Our target is a bacterial HicB-related protein: MDILNIGSHRAVVTYNSTTDMLRGEFLGLNGGADFYASDIPRLKAEGANSLAAFLDVCEENGIDP

Our starting binder is this nanobody: QWQLVESGGGLVQAGGSLRLSCTASGRTFSVYTDGWYRQTAGNEREWVAFIHPSGSTDYADSVKGRFTISRDNAKNTVYLQMNSLKPEDTAVYYCARIVSSILFYPSNTYWGQGTPVTVSS

Predicted starting complex, target first:
Amino acid sequence: MDILNIGSHRAVVTYNSTTDMLRGEFLGLNGGADFYASDIPRLKAEGANSLAAFLDVCEENGIDP
Amino acid sequence: QWQLVESGGGLVQAGGSLRLSCTASGRTFSVYTDGWYRQTAGNEREWVAFIHPSGSTDYADSVKGRFTISRDNAKNTVYLQMNSLKPEDTAVYYCARIVSSILFYPSNTYWGQGTPVTVSS
């Protein structure tokens, strides 16, 4: 099992055969957040983007992340 | 209930160019990667190009330097500019939208109906 660190958060990395891309999914969040890219450096960037979007939605809905 | 509609396919001579368009209808406030895939008869669908939420792009080796993926967020449209076309590029081209999960919105992949491209020599 491969773990990717994105800031203070961790994500599990898997391969998605339907799209032929890497998939990251955050651990420990109060809800789902996943992200996709073709290689690890790009996946890290997409993970940061996904986390930011997740936090924005939490704030908009009054949900504790 | 995303609908993706491709356009711009057709018949073109080798060395020519085509621009494919894929217009999505549906929600506008999601995080997604858009992609183009292609498929020839009797073969598995293969990826061609991706454009990610960050704006980062990926290309299959067979199309690097010839194809360019781009996105117009205002029109909810993704493009594939195909230059220096070869007979080997003949295929049905599909757009796809890979929607990421965020909080209570689930992930899913949506596919267009396909647009045929024929490159004659």

Residues are numbered sequentially along each chain, not by an antibody scheme. At one end of the site, the nanobody's CDR2 meets target M21, A37, S38, R42 and E46. At the other, CDR3 pairs its backbone with target G32 and D34 and rests against a hydrophobic patch made of target A53, F54, V57 and I63.

All the structures and binding outcomes here are computed, and none has been measured. We compare each variant with the baseline, the best design so far.

## V31->I and S107->P

The modeling suggests that V31->I in CDR1, with S107->P in CDR3, greatly loosens binding. The original residues only graze the target, and the variant has no reliable pose to inspect. Proline may distort CDR3, but we cannot separate the two mutations.

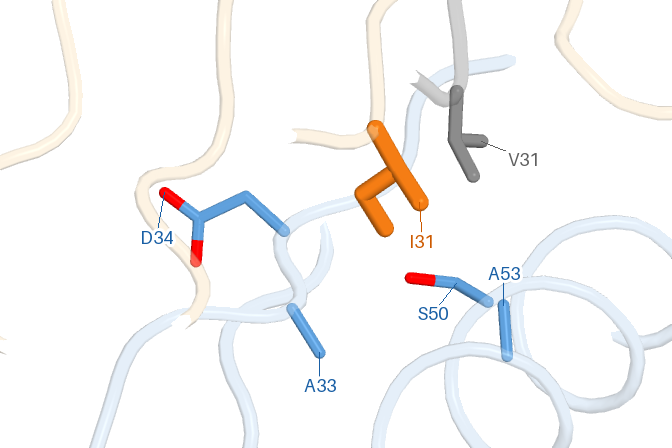
V31->I is shown with the old side chain gray, the new one orange, and target A33, D34, S50 and A53 blue. In every panel, a dashed line is a polar contact in that particular model; only those that persist from model to model count as bonds in the text.

## H52->Y

What H52->Y in CDR2 produces is much tighter predicted binding. Histidine lies against target A37 and E46. Tyrosine keeps both, reaches target M21 and R42, and hydrogen-bonds to the backbone of target S38. Its longer ring, tipped with a hydroxyl, seems to fill this space better. This becomes our baseline.

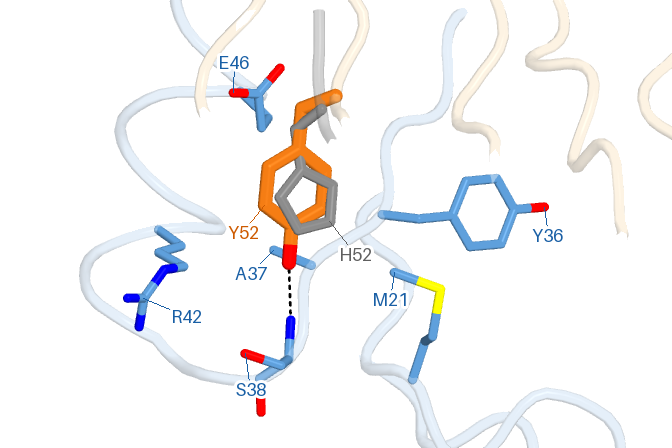
H52->Y is shown among target M21, A37, S38, R42 and E46.

## S100->K and S101->E

Together, S100->K and S101->E in CDR3 are predicted to weaken binding sharply. Both serines hydrogen-bond to target D34 in the starting design. A glutamate beside that aspartate could be repelled, though without a trustworthy pose this remains a guess.

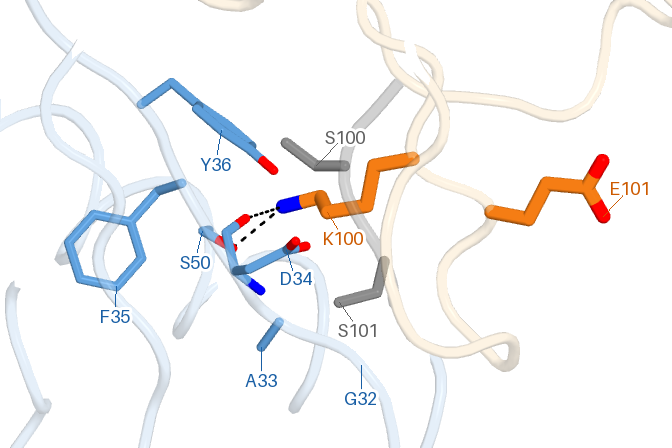
S100->K and S101->E are shown beside the target stretch from G32 to Y36.

## V31->R and S101->R

With V31->R and S101->R, predicted binding improves. V31 has no stable partner, whereas R31 hydrogen-bonds to target N49 and leans on target A53. R101 preserves the backbone pairing with target D34, adding a salt bridge to target E25 and a hydrogen bond to the backbone of target G31.

Both arginines reach partners the shorter residues miss, so either could be responsible. We carry both forward.

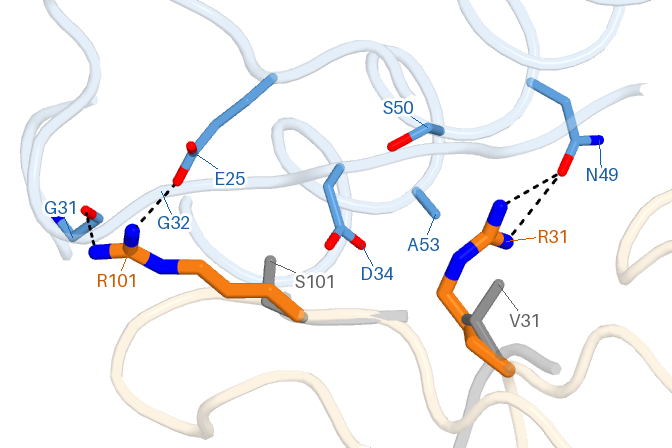
V31->R and S101->R are shown with target E25, G31, D34, N49 and A53.

## I98->F and T109->S

The modeled complex suggests that I98->F and T109->S, both in CDR3, loosen binding considerably. I98 sits against target T19 and Y36; phenylalanine trades Y36 for target M21. Serine loses threonine's faint touch on target T19. The ring may fit poorly here, but its effect is not isolated.

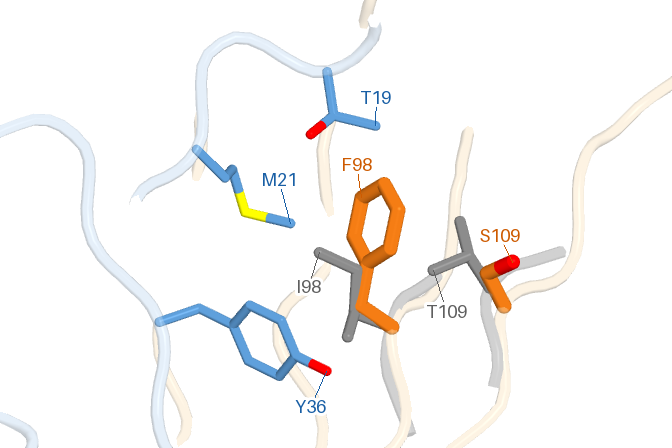
I98->F and T109->S are shown near target T19, M21 and Y36.

## D58->E and S100->T

What D58->E in CDR2 and S100->T in CDR3 give us is weaker predicted binding. Glutamate retains the hydrogen bond to target S38 and the salt bridge to target R42, but brings its charge near target D39. Binder Y52 also loses its bond to the target backbone. Position 100 stays peripheral, which makes the longer acid our suspect.

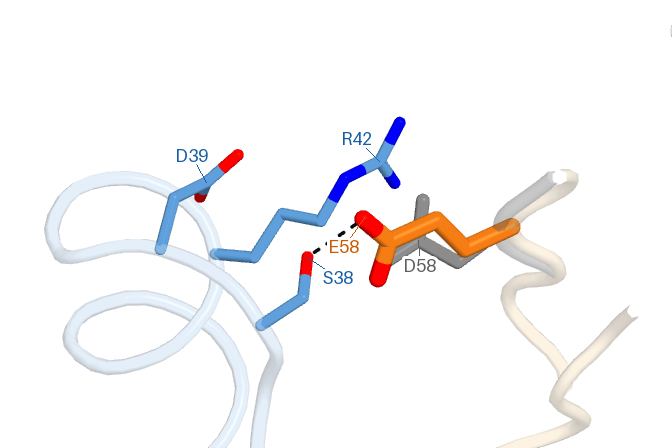
D58->E is shown beside target S38, D39 and R42.

## Y52->M and I98->V

Y52->M with I98->V greatly weakens modeled binding. Methionine touches target R42 and E46, but gives up target M21 and A37 and has no hydroxyl for the S38 backbone. Valine keeps target Y36 while exchanging T19 for M21. Losing tyrosine is a plausible cause, although valine may contribute.

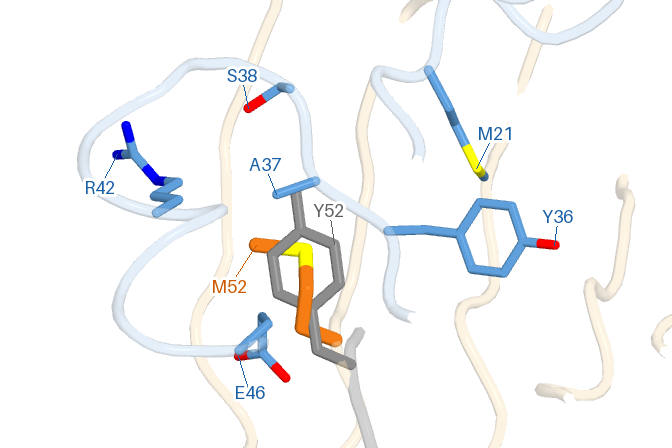
Y52->M is shown among target M21, A37, S38, R42 and E46.

## S54->L and S107->Y

As for S54->L in CDR2 with S107->Y in CDR3, predicted binding suffers. In the baseline, S54 hydrogen-bonds to target E46 and S107 to target D34. Both bonds disappear, leaving leucine against target N49 and tyrosine against target R23. Bulk seems a poor substitute for small hydrogen-bond donors beside these acids.

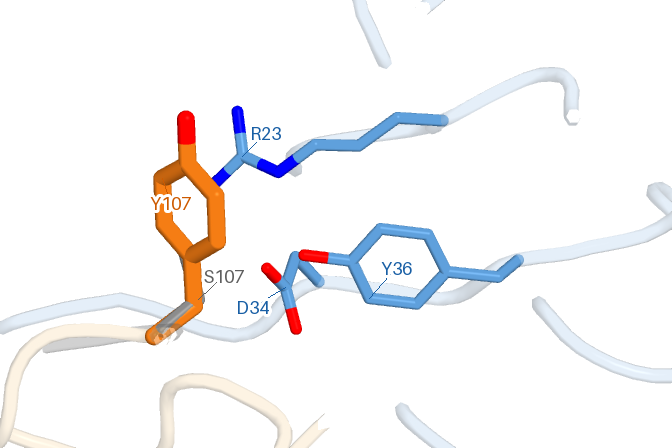
S107->Y is shown near target R23, D34 and Y36.

## F50->N

The model suggests that F50->N in CDR2 loosens binding. Either residue touches target M21, but a small polar amide probably covers methionine less well than an aromatic ring. Nearby, binder W47 also loses contact with target D20.

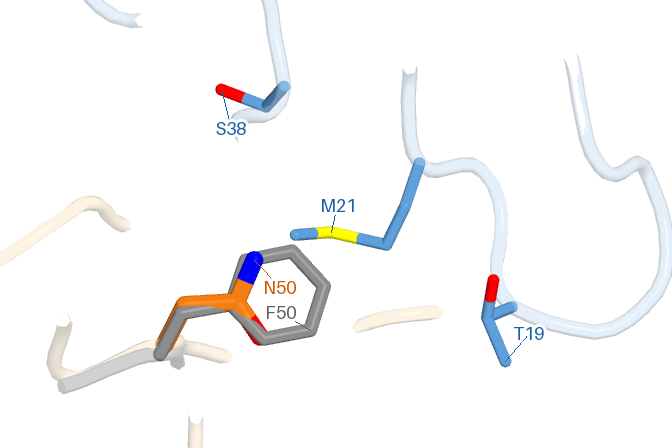
F50->N is shown with target T19, M21 and S38.

## R31->N and I102->D

What R31->N and I102->D produce is far weaker computed binding. Asparagine loses the hydrogen bond to target N49. In CDR3, aspartate abandons isoleucine's contacts with target A53 and F54, and neighboring R101 loses its backbone pairing with target D34. A charge likely suits that hydrophobic patch badly, though both mutations remove contacts.

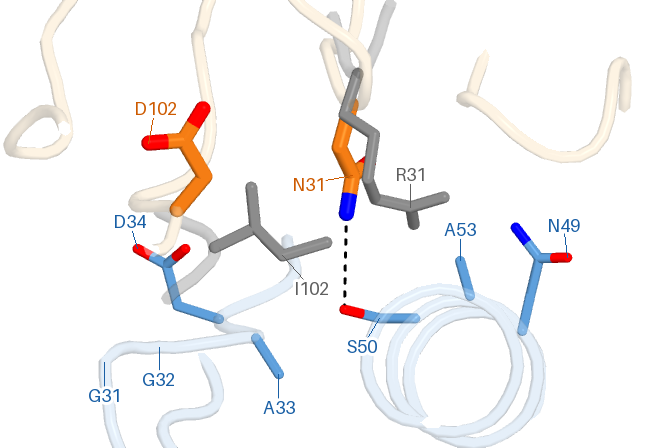
R31->N and I102->D are shown with target G31, D34, N49 and A53.

## D58->W

D58->W is predicted to weaken binding severely. Tryptophan still lies against target S38 and R42, but makes neither aspartate's hydrogen bond nor its salt bridge. This polar corner apparently needs matching chemistry more than added surface.

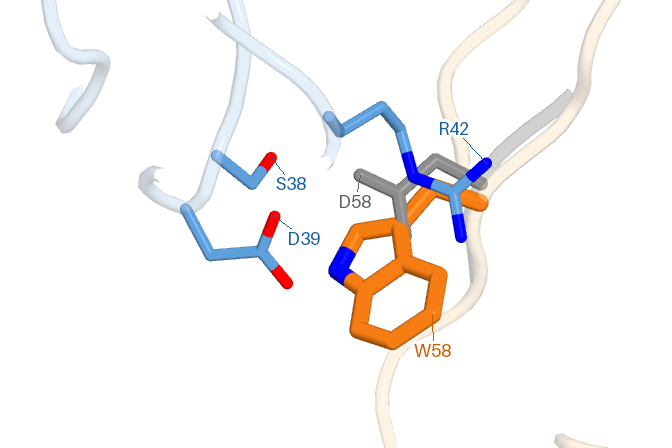
D58->W is shown beside target S38, D39 and R42.

## Y52->R and D58->P

With Y52->R and D58->P, predicted binding suffers badly. No dependable pose emerges, so we can only reason from the baseline. We remove both the tyrosine ring and the acid that pairs with target R42, while introducing a positive charge near that same arginine.

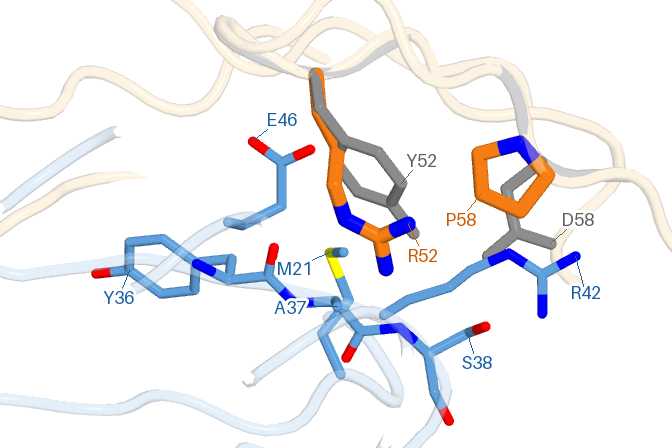
Y52->R and D58->P are laid onto the baseline pose, near target M21, S38, R42 and E46.

## R101->S and I102->F

The modeled complex suggests that R101->S with I102->F leaves binding about the same. Serine gives up the salt bridge to target E25 but keeps the backbone pairing with target D34. Phenylalanine holds target A53 and F54 and adds V57. A gain may offset a loss, or both may matter little. Our baseline stays.

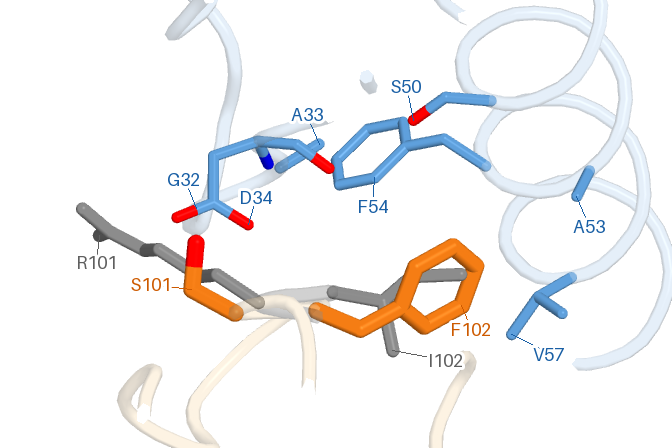
R101->S and I102->F are shown with target D34, A53, F54 and V57.

## S100->T

What S100->T produces alone is essentially unaltered predicted binding. Serine skims target D34 and Y36, and threonine settles against Y36 without evident benefit, so we keep serine. This points to D58->E as the likelier cost when the two came together.

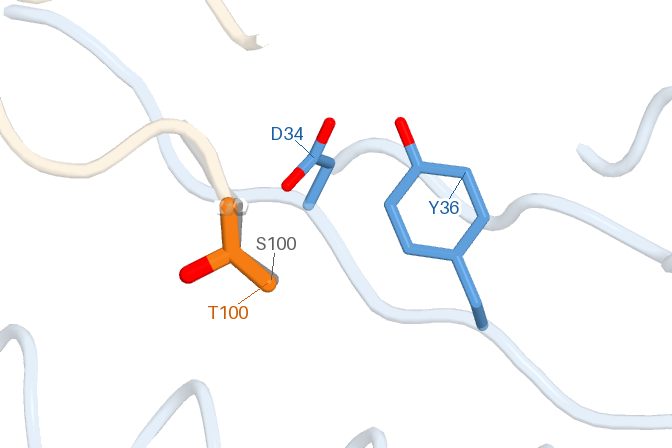
S100->T is shown beside target D34 and Y36.

## F50->Y

F50->Y weakens computed binding. Tyrosine keeps target M21, touches target S38 and hydrogen-bonds to the backbone of target T19. Meanwhile, framework residues R45 and W47 lose contacts with target T18 and D20, respectively. The contacts do not settle the cause, but both polar replacements here fare worse than phenylalanine.

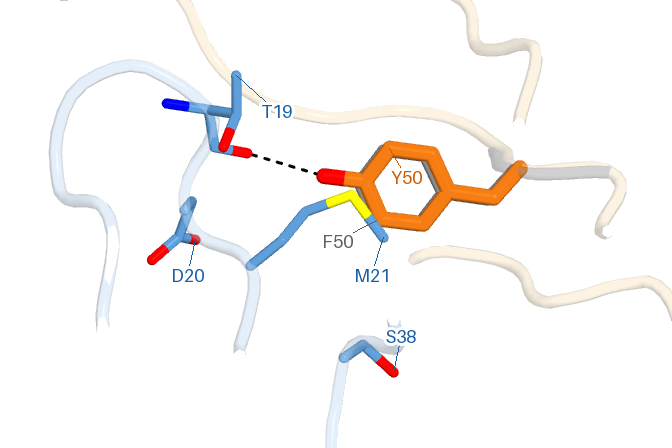
F50->Y is shown with target T19, D20, M21 and S38.

## S54->Y

When we come to S54->Y, predicted binding suffers greatly. The hydrogen bond to target E46 is gone, and the nanobody adopts a different pose, with tyrosine against target L51 and A52. The original arrangement may have no room for a ring here.

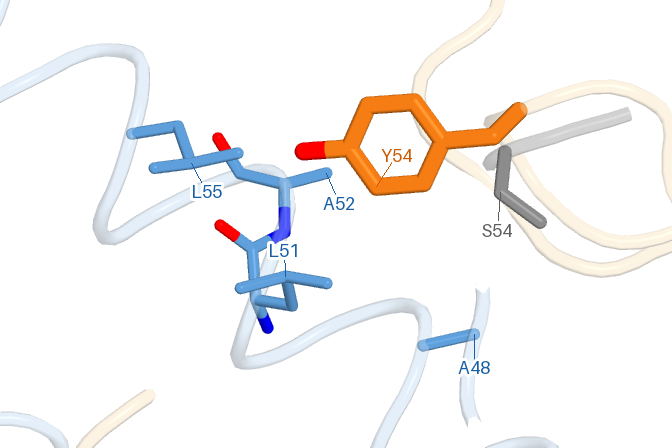
S54->Y is shown with the old binder laid onto the new pose, near target A48, L51, A52 and L55.

## F104->G

The modeled complex suggests that F104->G in CDR3 tightens binding. Phenylalanine rests on target N30 and G31, whereas glycine makes a backbone-to-backbone hydrogen bond with that G31. Its flexibility probably lets CDR3 extend its pairing along the target loop. We take this as the baseline.

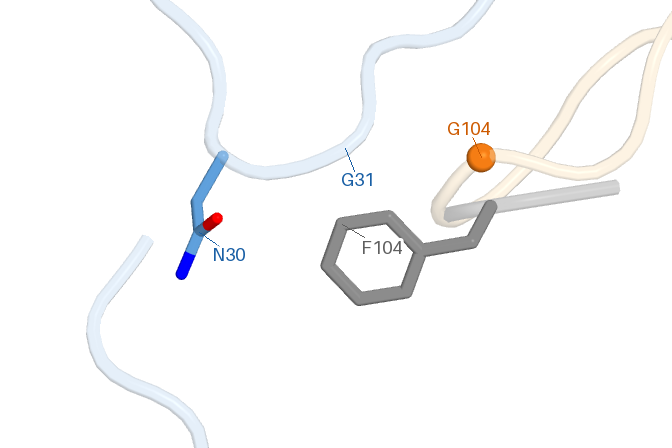
F104->G is shown beside target N30 and G31.

## R31->Y and L103->G

What R31->Y and L103->G produce is much weaker predicted binding. Tyrosine still engages the target helix, hydrogen-bonding to the backbone of N49 and S50. Glycine keeps the backbone bond to target G32 but loses leucine's contacts with target F54, V57, C58 and I63. Uncovering that patch is a likely cost, though the mutations are not separated and binder S54 also loses its bond to target E46.

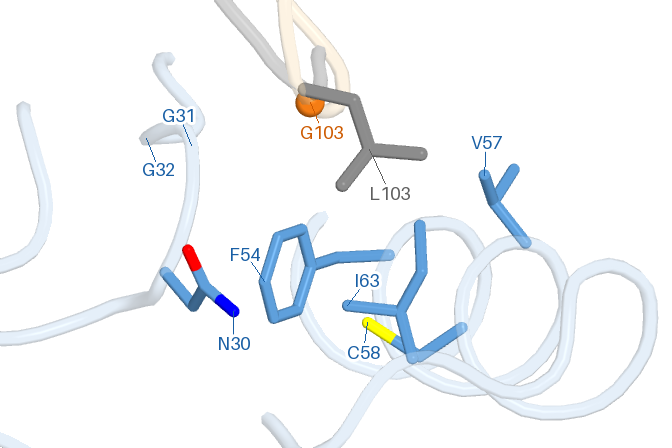
L103->G is shown with target G32, F54, V57, C58 and I63.

## What this target wants

Our best design carries V31->R, H52->Y, S101->R and F104->G. Its interface is modeled with confidence, and it is predicted to bind far better than the start.

Here is its sequence: QWQLVESGGGLVQAGGSLRLSCTASGRTFSRYTDGWYRQTAGNEREWVAFIYPSGSTDYADSVKGRFTISRDNAKNTVYLQMNSLKPEDTAVYYCARIVSRILGYPSNTYWGQGTPVTVSS

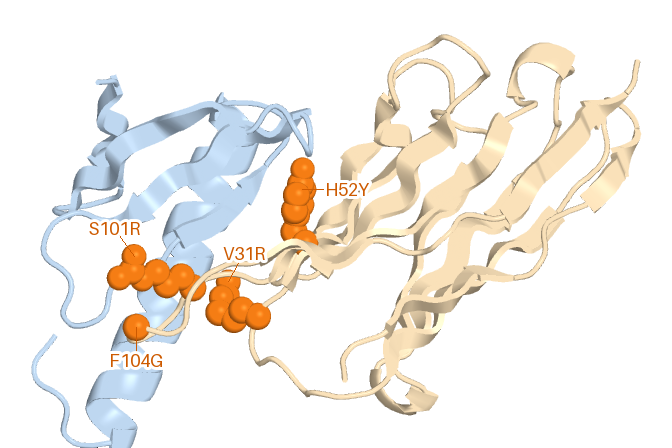
The whole final complex is shown with the target pale blue, the binder pale orange, and side chains that differ from the start as orange spheres.

In CDR2, the predictions favor tyrosine at 52, spanning target M21, A37 and E46 and bonding to the S38 backbone. Around it, they favor phenylalanine at 50 against target M21, a small hydrogen-bond donor at 54 for target E46, and aspartate at 58 for target S38 and R42.

In CDR3, they favor backbone pairing from positions 101, 103 and 104 to target D34, G32 and G31, with glycine at 104. Hydrophobic side chains at 102 and 103 cover the patch around target F54, while isoleucine at 98 spans target T19 and Y36. Arginines at 31 and 101 help as a pair, although serine at 101 does about as well alongside phenylalanine at 102.

The predictions argue against bulk at 54 or 58 and added polarity at 50. With less certainty, because those mutations come in pairs, they also discourage acids at 101 or 102, proline at 58 or 107, and removing the side chain at 103.